The target is the BH2962 protein of Halalkalibacterium halodurans: MRQLEIIQRWIDENQLVVISLLEDDRKVIGRILHYDSKNRACLVYDDDGKSVHHLALTEIQSIKRTDGMKKGG

The starting antibody Fv, numbered sequentially along each chain: VH: EVQLVESGGGLVQPGGSLRLSCAASGYTFSNVAINWVRQAPGKGLEWVGWIDIGNGDTTYAADFKRRFTFSLDTSKSTAYLQMNSLRAEDTAVYYCAKSNRSYYGGPLFMDVWGQGTLVTVSS VL: DIQLTQSPSSLSASVGDRVTITCSASQDIDGWFNWYQQKPGKAPKVLIYFAKYLDSGVPSRFSGSGSGTDFTLTISSLQPEDFATYYCQQSNSSPTTFGQGTKVEIK

This is the structural model for those sequences.
């Protein structure tokens, strides 16, 4: 419940996140568009790949918000 | 960028067989499927099925699963559609299209399409 | 299988008109719904995914709305290059299915 409330806030805010996947510690840097409660999965836009993924929670190791400040510059 | 090119279409008699190819370039993996979609002349779009590039799993629309088979040659970055026992109603342009896999096993949406290859089934 | 019914089947409109196309699903599909554009002799191209998100490079005159069973594609100011057939698609359930198409003709 607490985790889903945070995810919903990030959806509402169009928050840039880093999603770490269990497989090979791969990462998706992007935005969560929708939480699919029926399938316990996130619809995610991959900012770098310009593609959309449907990721089950069982595939996800962690989701962390990231600030635009990481770009520096 | 991903590009898809179909080939192998042509004229075939009823009862015959034909293998279509979908050659891919510019792949970025993961969770990618190749879909086959057909369009009879002057008609709408009909999903034939898909093959998951990562694990080889296949799903066929019910009307096709006895006569059509999907396969992959990963060394050539090519997906295949083998069509057997062809009928006149199989006459269509056949497209391959890339989608990301969804958790429920179907495509999310098809973001890259080939140009299509025409299959004509006629005596 | 989930049936999608588009309305209208065809329309004629002038450059600059606001065009609205609807698609109704035979059961609740949440937002697992997409719009495609197909120009004569070409492959389809995705316009909108998950009911409302524009694919990269799609002009902002296109918009999508709806959830559940009733969905709408709107072109706010029709351009000559928008002459095409538009298809809706559901991705909620296997097999994925398409609507019958809506042909948009420029007067």
């Amino acid at each position: 419940m607490r985790q889903l409330e945070i995810i919903q806030r990030w959806i509402d805010e169009n928050q840039l996140v880093v999603i770490s996947l269990l497989e090979d510690d791969r990462k998706v840097i992007g935005r969560i568009l929708h939480y699919d409660s029926k399938n316990r999965a996130c619809l995610v836009y991959d900012d770098d790949g310009k593609s959309v993924h449907h990721l089950a929670l069982t595939e996800i190791q962690s989701i962390k918000r990231t600030d635009g400040m990481k770009k520096g510059g | 960028e991903v590009q898809l090119v179909e080939s192998g279409g042509g004229l075939v008699q009823p009862g015959g067989s034909l293998r279509l190819s979908c050659a891919a370039s510019g792949y970025t993996f993961s969770n990618v499927a190749i879909n086959w979609v057909r369009q009879a002349p002057g008609k709408g779009l009909e999903w034939v099925g898909w093959i998951d590039i990562g694990n080889g799993d296949t799903t066929y629309a019910a009307d096709f699963k006895r006569r059509f088979t999907f396969s992959l040659d990963t060394s050539k970055s090519t997906a295949y559609l083998q069509m057997n026992s062809l009928r006149a109603e199989d006459t269509a342009v056949y497209y391959c299209a890339k989608s990301n896999r969804s958790y429920y096993g179907g495509p999310l949406f098809m973001d890259v399409w080939g140009q299509g290859t025409l299959v004509t089934v006629s005596s | 299988d989930i049936q999608l019914t588009q309305s209208p089947s065809s329309l004629s409109a002038s450059v600059g008109d606001r065009v609205t196309i609807t698609c109704s699903a035979s059961q609740d599909i949440d937002g697992w719904f997409n719009w495609y554009q197909q120009k004569p002799g070409k492959a389809p191209k995705v316009l909108i995914y998950f009911a409302k998100y524009l694919d990269s490079g799609v002009p902002s005159r296109f918009s999508g709305s709806g959830s559940g069973t009733d969905f709408t594609l709107t072109i706010s100011s029709l351009q000559p290059e928008d002459f095409a057939t538009y298809y809706c698609q559901q991705s909620n359930s296997s097999p994925t299915t398409f609507g019958q198409g809506t042909k948009v003709e420029i007067k």

Every structure here is a model, and each gain, loss or tie is a computed estimate rather than a measurement.

We begin with VL Y49V. This framework tyrosine rests against the target's strand residues L33 and V52. The predicted effect is strongly negative, and the mutant has no reliable docked model. Valine is hydrophobic too, but probably too short to cover what the ring covers.

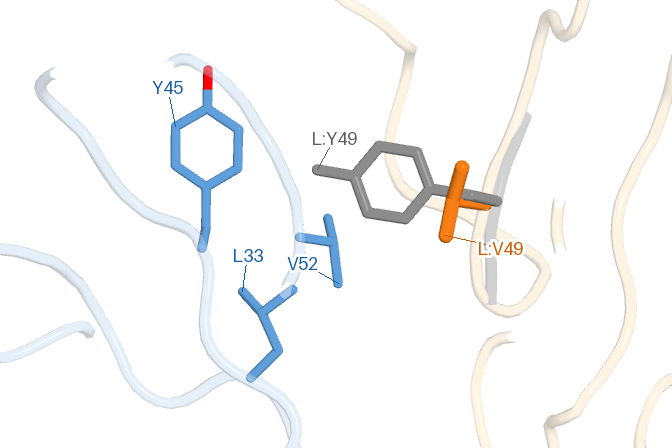
VL Y49V near target L33, Y45 and V52, with the old side chain gray, the new one orange and the target's residues blue. The close-ups each come from a single predicted structure, whose polar contacts are dashed; the text follows the consensus of the predictions, so the two can differ.

VL S93G removes the side chain of a CDR-L3 serine that makes no steady contact with the target. The change is predicted to be neutral. Glycine makes no steady contact either, so we keep the starting design as the current lead.

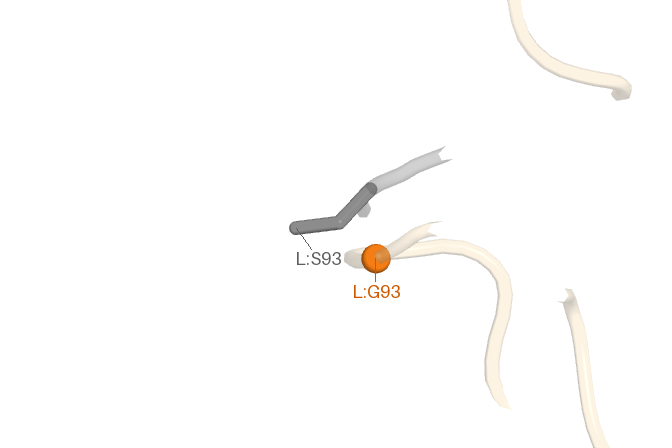
VL S93G, with no target residue close enough to draw.

Now a pair, VH Y103P/VL Y53H. Y103, in CDR-H3, lies against target N39, H54 and A56, and its backbone hydrogen-bonds to H54; Y53, in CDR-L2, touches target L33. We get a predicted loss, with the binder's placement uncertain. Both changes shrink an aromatic contact surface, and either could be responsible.

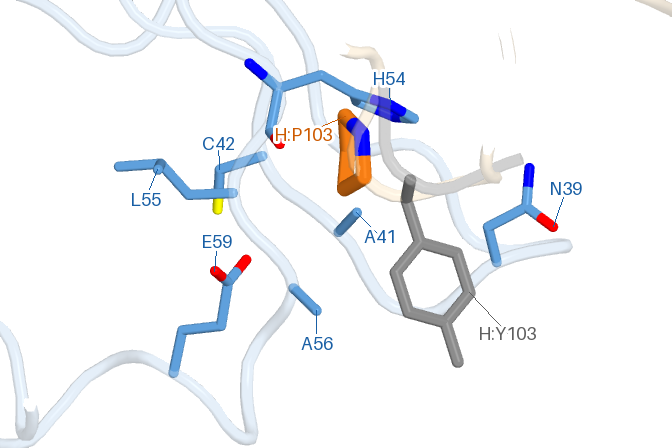
VH Y103P, overlaid on the earlier pose, near target N39, H54, A56 and E59.

In VH F109Y/VL N92K, the CDR-H3 phenylalanine sits on target V52, while the CDR-L3 asparagine only grazes target K38. This mutant is expected to reduce affinity sharply, and no dependable pose emerges. A hydroxyl in a nonpolar contact might be costly, as might one lysine near another, but we cannot separate the two.

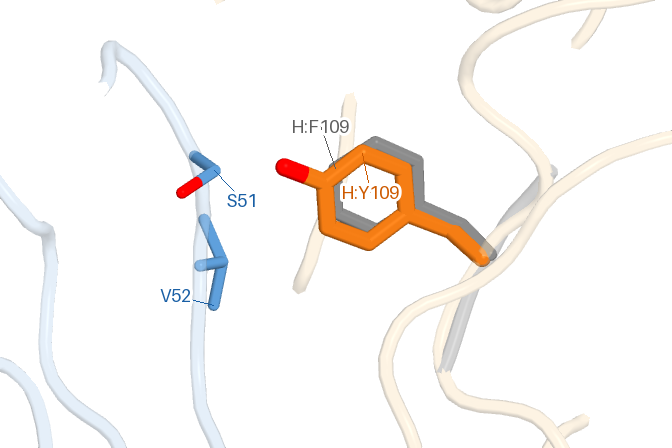
VH F109Y, overlaid on the earlier pose, beside target S51 and V52.

Next comes VH L108I/VL F50H. L108, in CDR-H3, nestles among target L43, V52, H53 and H54, and F50, in CDR-L2, covers target H34 and L43. The pair is predicted to be deleterious. The docking is unresolved, though both changes border L43, where altered branching or a more polar ring could spoil the fit.

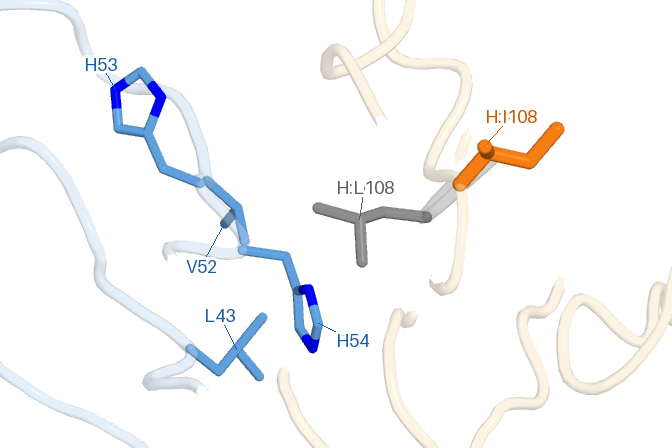
VH L108I among target L43, V52, H53 and H54.

VH N100F/VL F50M replaces that same phenylalanine, along with a CDR-H3 asparagine that hydrogen-bonds to the backbone of target V52. The predicted loss is large, and the model cannot settle on a pose. Phenylalanine's side chain cannot make that bond, and methionine lacks a flat ring; either may matter.

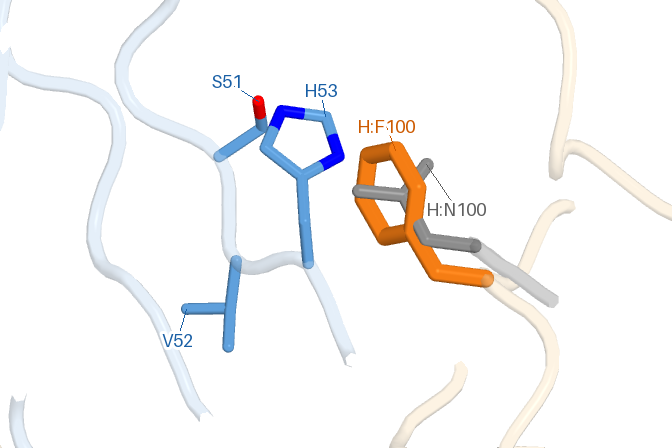
VH N100F, overlaid on the earlier pose, near target S51, V52 and H53.

With VL W32Y we move to CDR-L1, where tryptophan leans on target D36, L43 and H54. Predicted affinity is essentially unchanged, and the current lead stays. Tyrosine touches and hydrogen-bonds to both D36 and H54, but gives up L43, while VL D30 comes close to the like-charged D36. These effects may cancel.

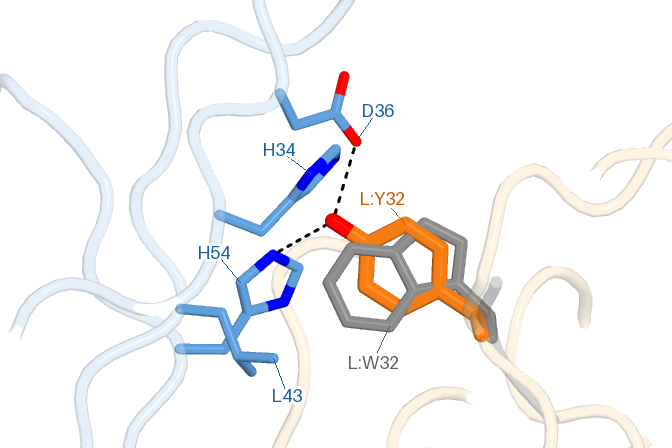
VL W32Y with target H34, D36, L43 and H54.

VH S102P alters a CDR-H3 serine that just brushes target H54. The change is predicted to be severely deleterious and yields no trustworthy complex. So faint a contact hardly explains that. Proline restricts the backbone and removes its amide hydrogen, which may distort the loop right beside VH Y103.

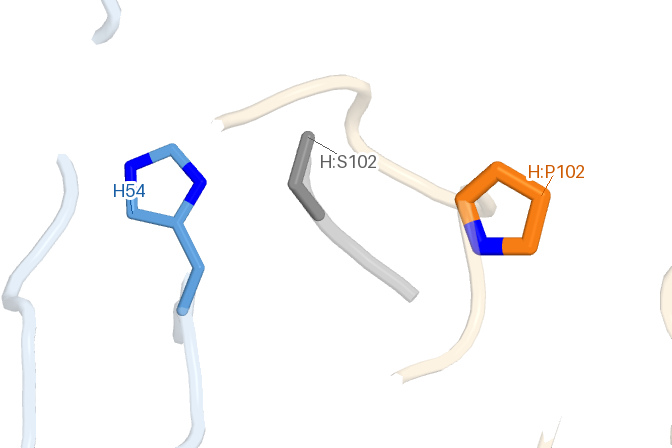
VH S102P, overlaid on the earlier pose, near target H54.

We return to the tyrosine over target L33 and V52 with VL Y49L. The predicted effect is negative, although milder than with valine, and the pose is again uncertain. Leucine's extra reach may help, but it seems a poor substitute for a ring.

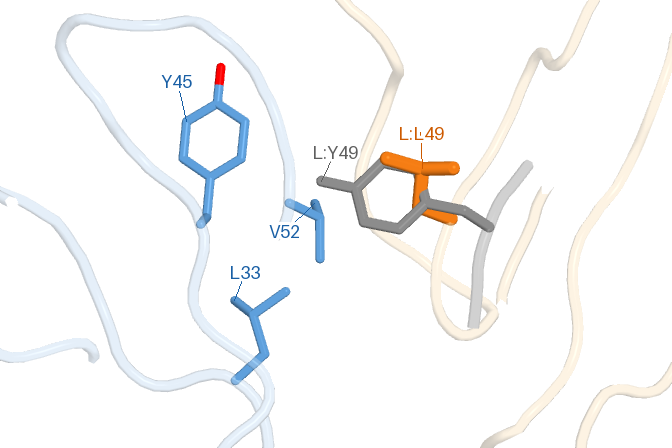
VL Y49L near target L33, Y45 and V52.

VH S30R/VL Y49S changes that tyrosine together with a CDR-H1 serine at the fringe of target R26. Here we see a large predicted loss and no convincing pose. Losing the ring fits the earlier results, but an arginine near R26 could add repulsion.

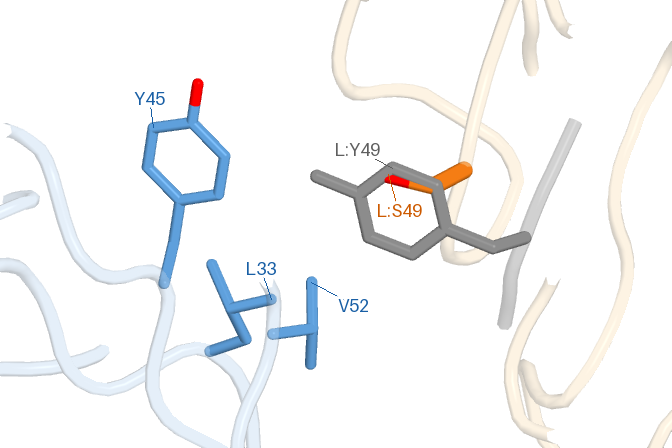
VL Y49S near target L33, Y45 and V52.

VH S30R/VL Y49N swaps out the same two residues, the serine near target R26 and the ring on target L33 and V52. It is expected to reduce affinity greatly, again without a settled complex. Asparagine seems ill suited to a hydrophobic patch, though the arginine's share remains unknown.

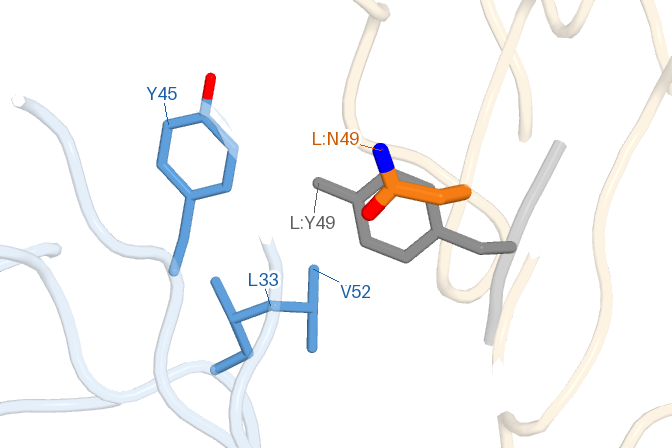
VL Y49N near target L33, Y45 and V52.

In VL Y49F/S56Y, the tyrosine on target L33 and V52 changes alongside a CDR-L2 serine with no steady target contact. The mutant is predicted to be beneficial, and both changes enter the current lead. F49 retains both contacts, Y56 lies against target K50, and VH Y103 now touches target L55 as well. Keeping one ring while adding another against a lysine's long side chain plausibly extends the interface, but neither change can be credited alone.

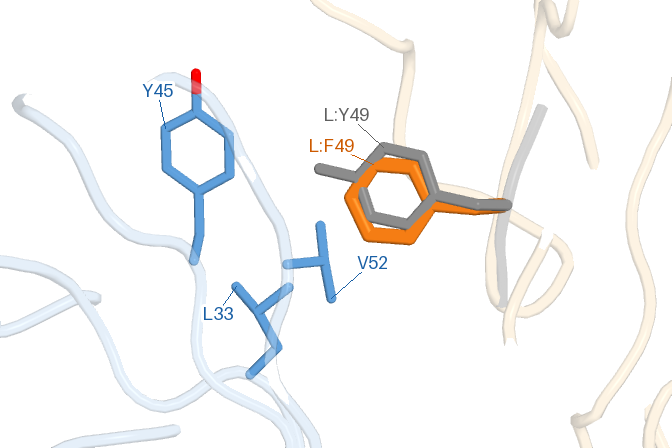
VL Y49F near target L33, Y45 and V52.

On this background we try VH L108P/VL D55F. The leucine contacts target L43, V52, H53 and H54; the CDR-L2 aspartate has no steady partner on the target. The predicted effect is heavily negative. P108 loses steady contact, F55 merely skims target Y45 and K50, and the binder shifts. VH N100 loses a hydrogen bond to target H53, and VH Y103 its backbone bond to H54. Removing the well-packed leucine is a plausible cause, though it is not isolated.

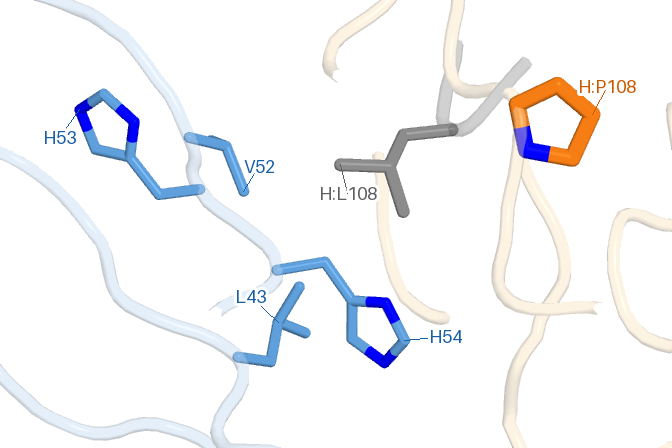
VH L108P with target L43, V52, H53 and H54.

VH F109M is a single change to the ring that sits on target V52. It gives a predicted loss. Methionine keeps V52 and adds S51, and VL F49 picks up target Y45. However, VH L108 loses target L43, and VH Y103 loses L55 and a hydrogen bond to E59. The rigid ring may help hold CDR-H3 in place.

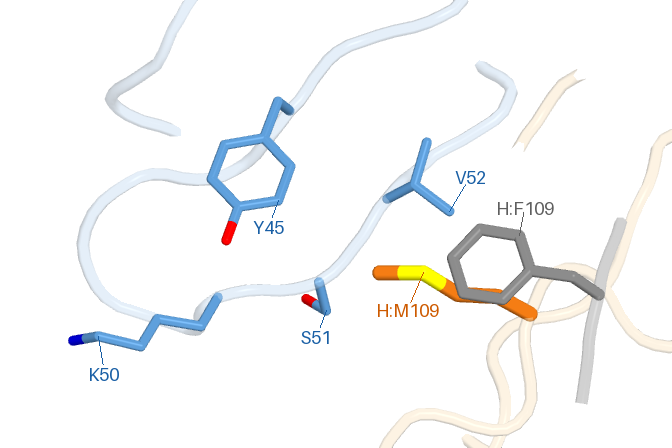
VH F109M near target Y45, K50, S51 and V52.

Now we take VH Y103P alone. In the current lead, this tyrosine spans target N39, A41, H54, L55 and A56, hydrogen-bonding to E59 and, through its backbone, to H54. The change is expected to reduce affinity substantially. Proline touches only N39 and H54, and both bonds disappear. It probably offers too little surface, and it has no hydrogen to donate.

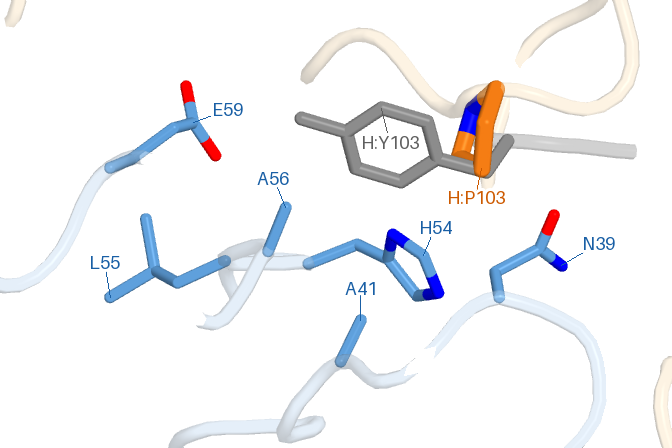
VH Y103P with target N39, A41, H54, L55, A56 and E59.

VH Y103P/VL Y53H revisits the earlier pair on the current lead, replacing that broadly engaged tyrosine and the one that touches target L33 and hydrogen-bonds to its backbone. The pair is predicted to be deleterious, though less so than proline alone. The pose shifts, leaving P103 only on target H54 and pulling VH L108 off target L43 and H53. VL H53 keeps both L33 interactions, touches target I11 and hydrogen-bonds to N14, while VH K98 bonds to the backbone of target K50. These additions may partly compensate.

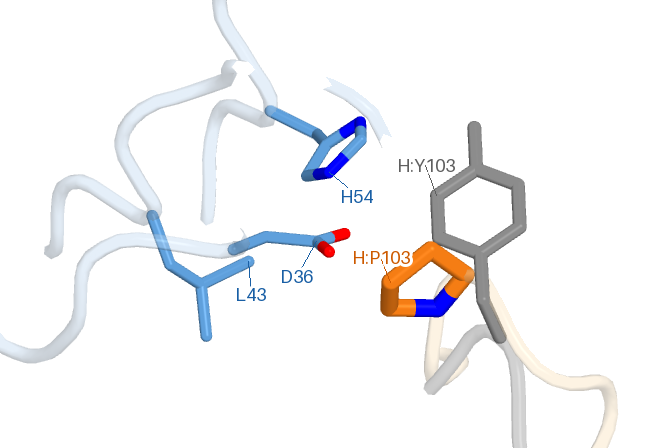
VH Y103P near target D36, L43 and H54, with the old binder overlaid on the new pose.

VH Y104N changes the neighboring CDR-H3 tyrosine, which rests on target D36 and H54 and hydrogen-bonds to D36. The result is a large predicted gain, and this mutant becomes the current lead. Asparagine gives up those contacts and hydrogen-bonds to target N39 instead. A compact amide may suit this polar edge better than a bulky ring, although the contacts alone do not explain the size of the gain.

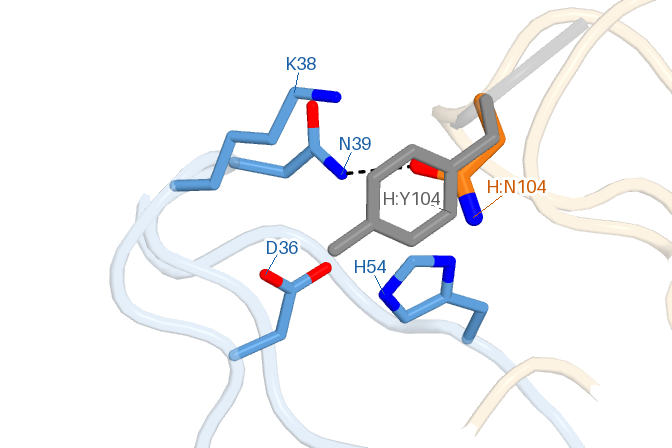
VH Y104N with target D36, K38, N39 and H54.

The best design overall therefore carries VH Y104N and VL Y49F/S56Y. Its interface is modelled with confidence, and its predicted affinity is far better than that of the starting design.

Its sequence is: VH: EVQLVESGGGLVQPGGSLRLSCAASGYTFSNVAINWVRQAPGKGLEWVGWIDIGNGDTTYAADFKRRFTFSLDTSKSTAYLQMNSLRAEDTAVYYCAKSNRSYNGGPLFMDVWGQGTLVTVSS VL: DIQLTQSPSSLSASVGDRVTITCSASQDIDGWFNWYQQKPGKAPKVLIFFAKYLDYGVPSRFSGSGSGTDFTLTISSLQPEDFATYYCQQSNSSPTTFGQGTKVEIK

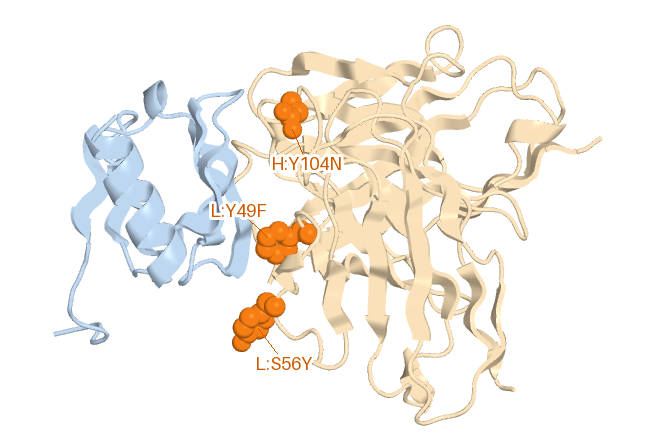
The final complex, with the target pale blue, the binder pale orange and the side chains that differ from the start as orange spheres.

So what does this target want? The predictions favor hydrophobic cover across its strands. That means an aromatic ring at VL 49 over target L33 and V52, and phenylalanine rather than methionine at VH 109. The best design also keeps VH L108 and VL F50 around target L43 and VL Y53 on L33, and adds VL Y56 against K50, although these were changed only in pairs. At VL 32, tryptophan and tyrosine do about equally well.

Around that core, the predictions favor VH Y103 stretching from target N39 to E59, and asparagine over tyrosine at VH 104, facing N39. VH N100 supplies hydrogen bonds to target H53 and the V52 backbone. The changes to avoid are proline at VH 102 or 103, and probably 108, and non-aromatic side chains at VL 49. Positive charges near target R26 or K38 are suspect, but were never tested alone.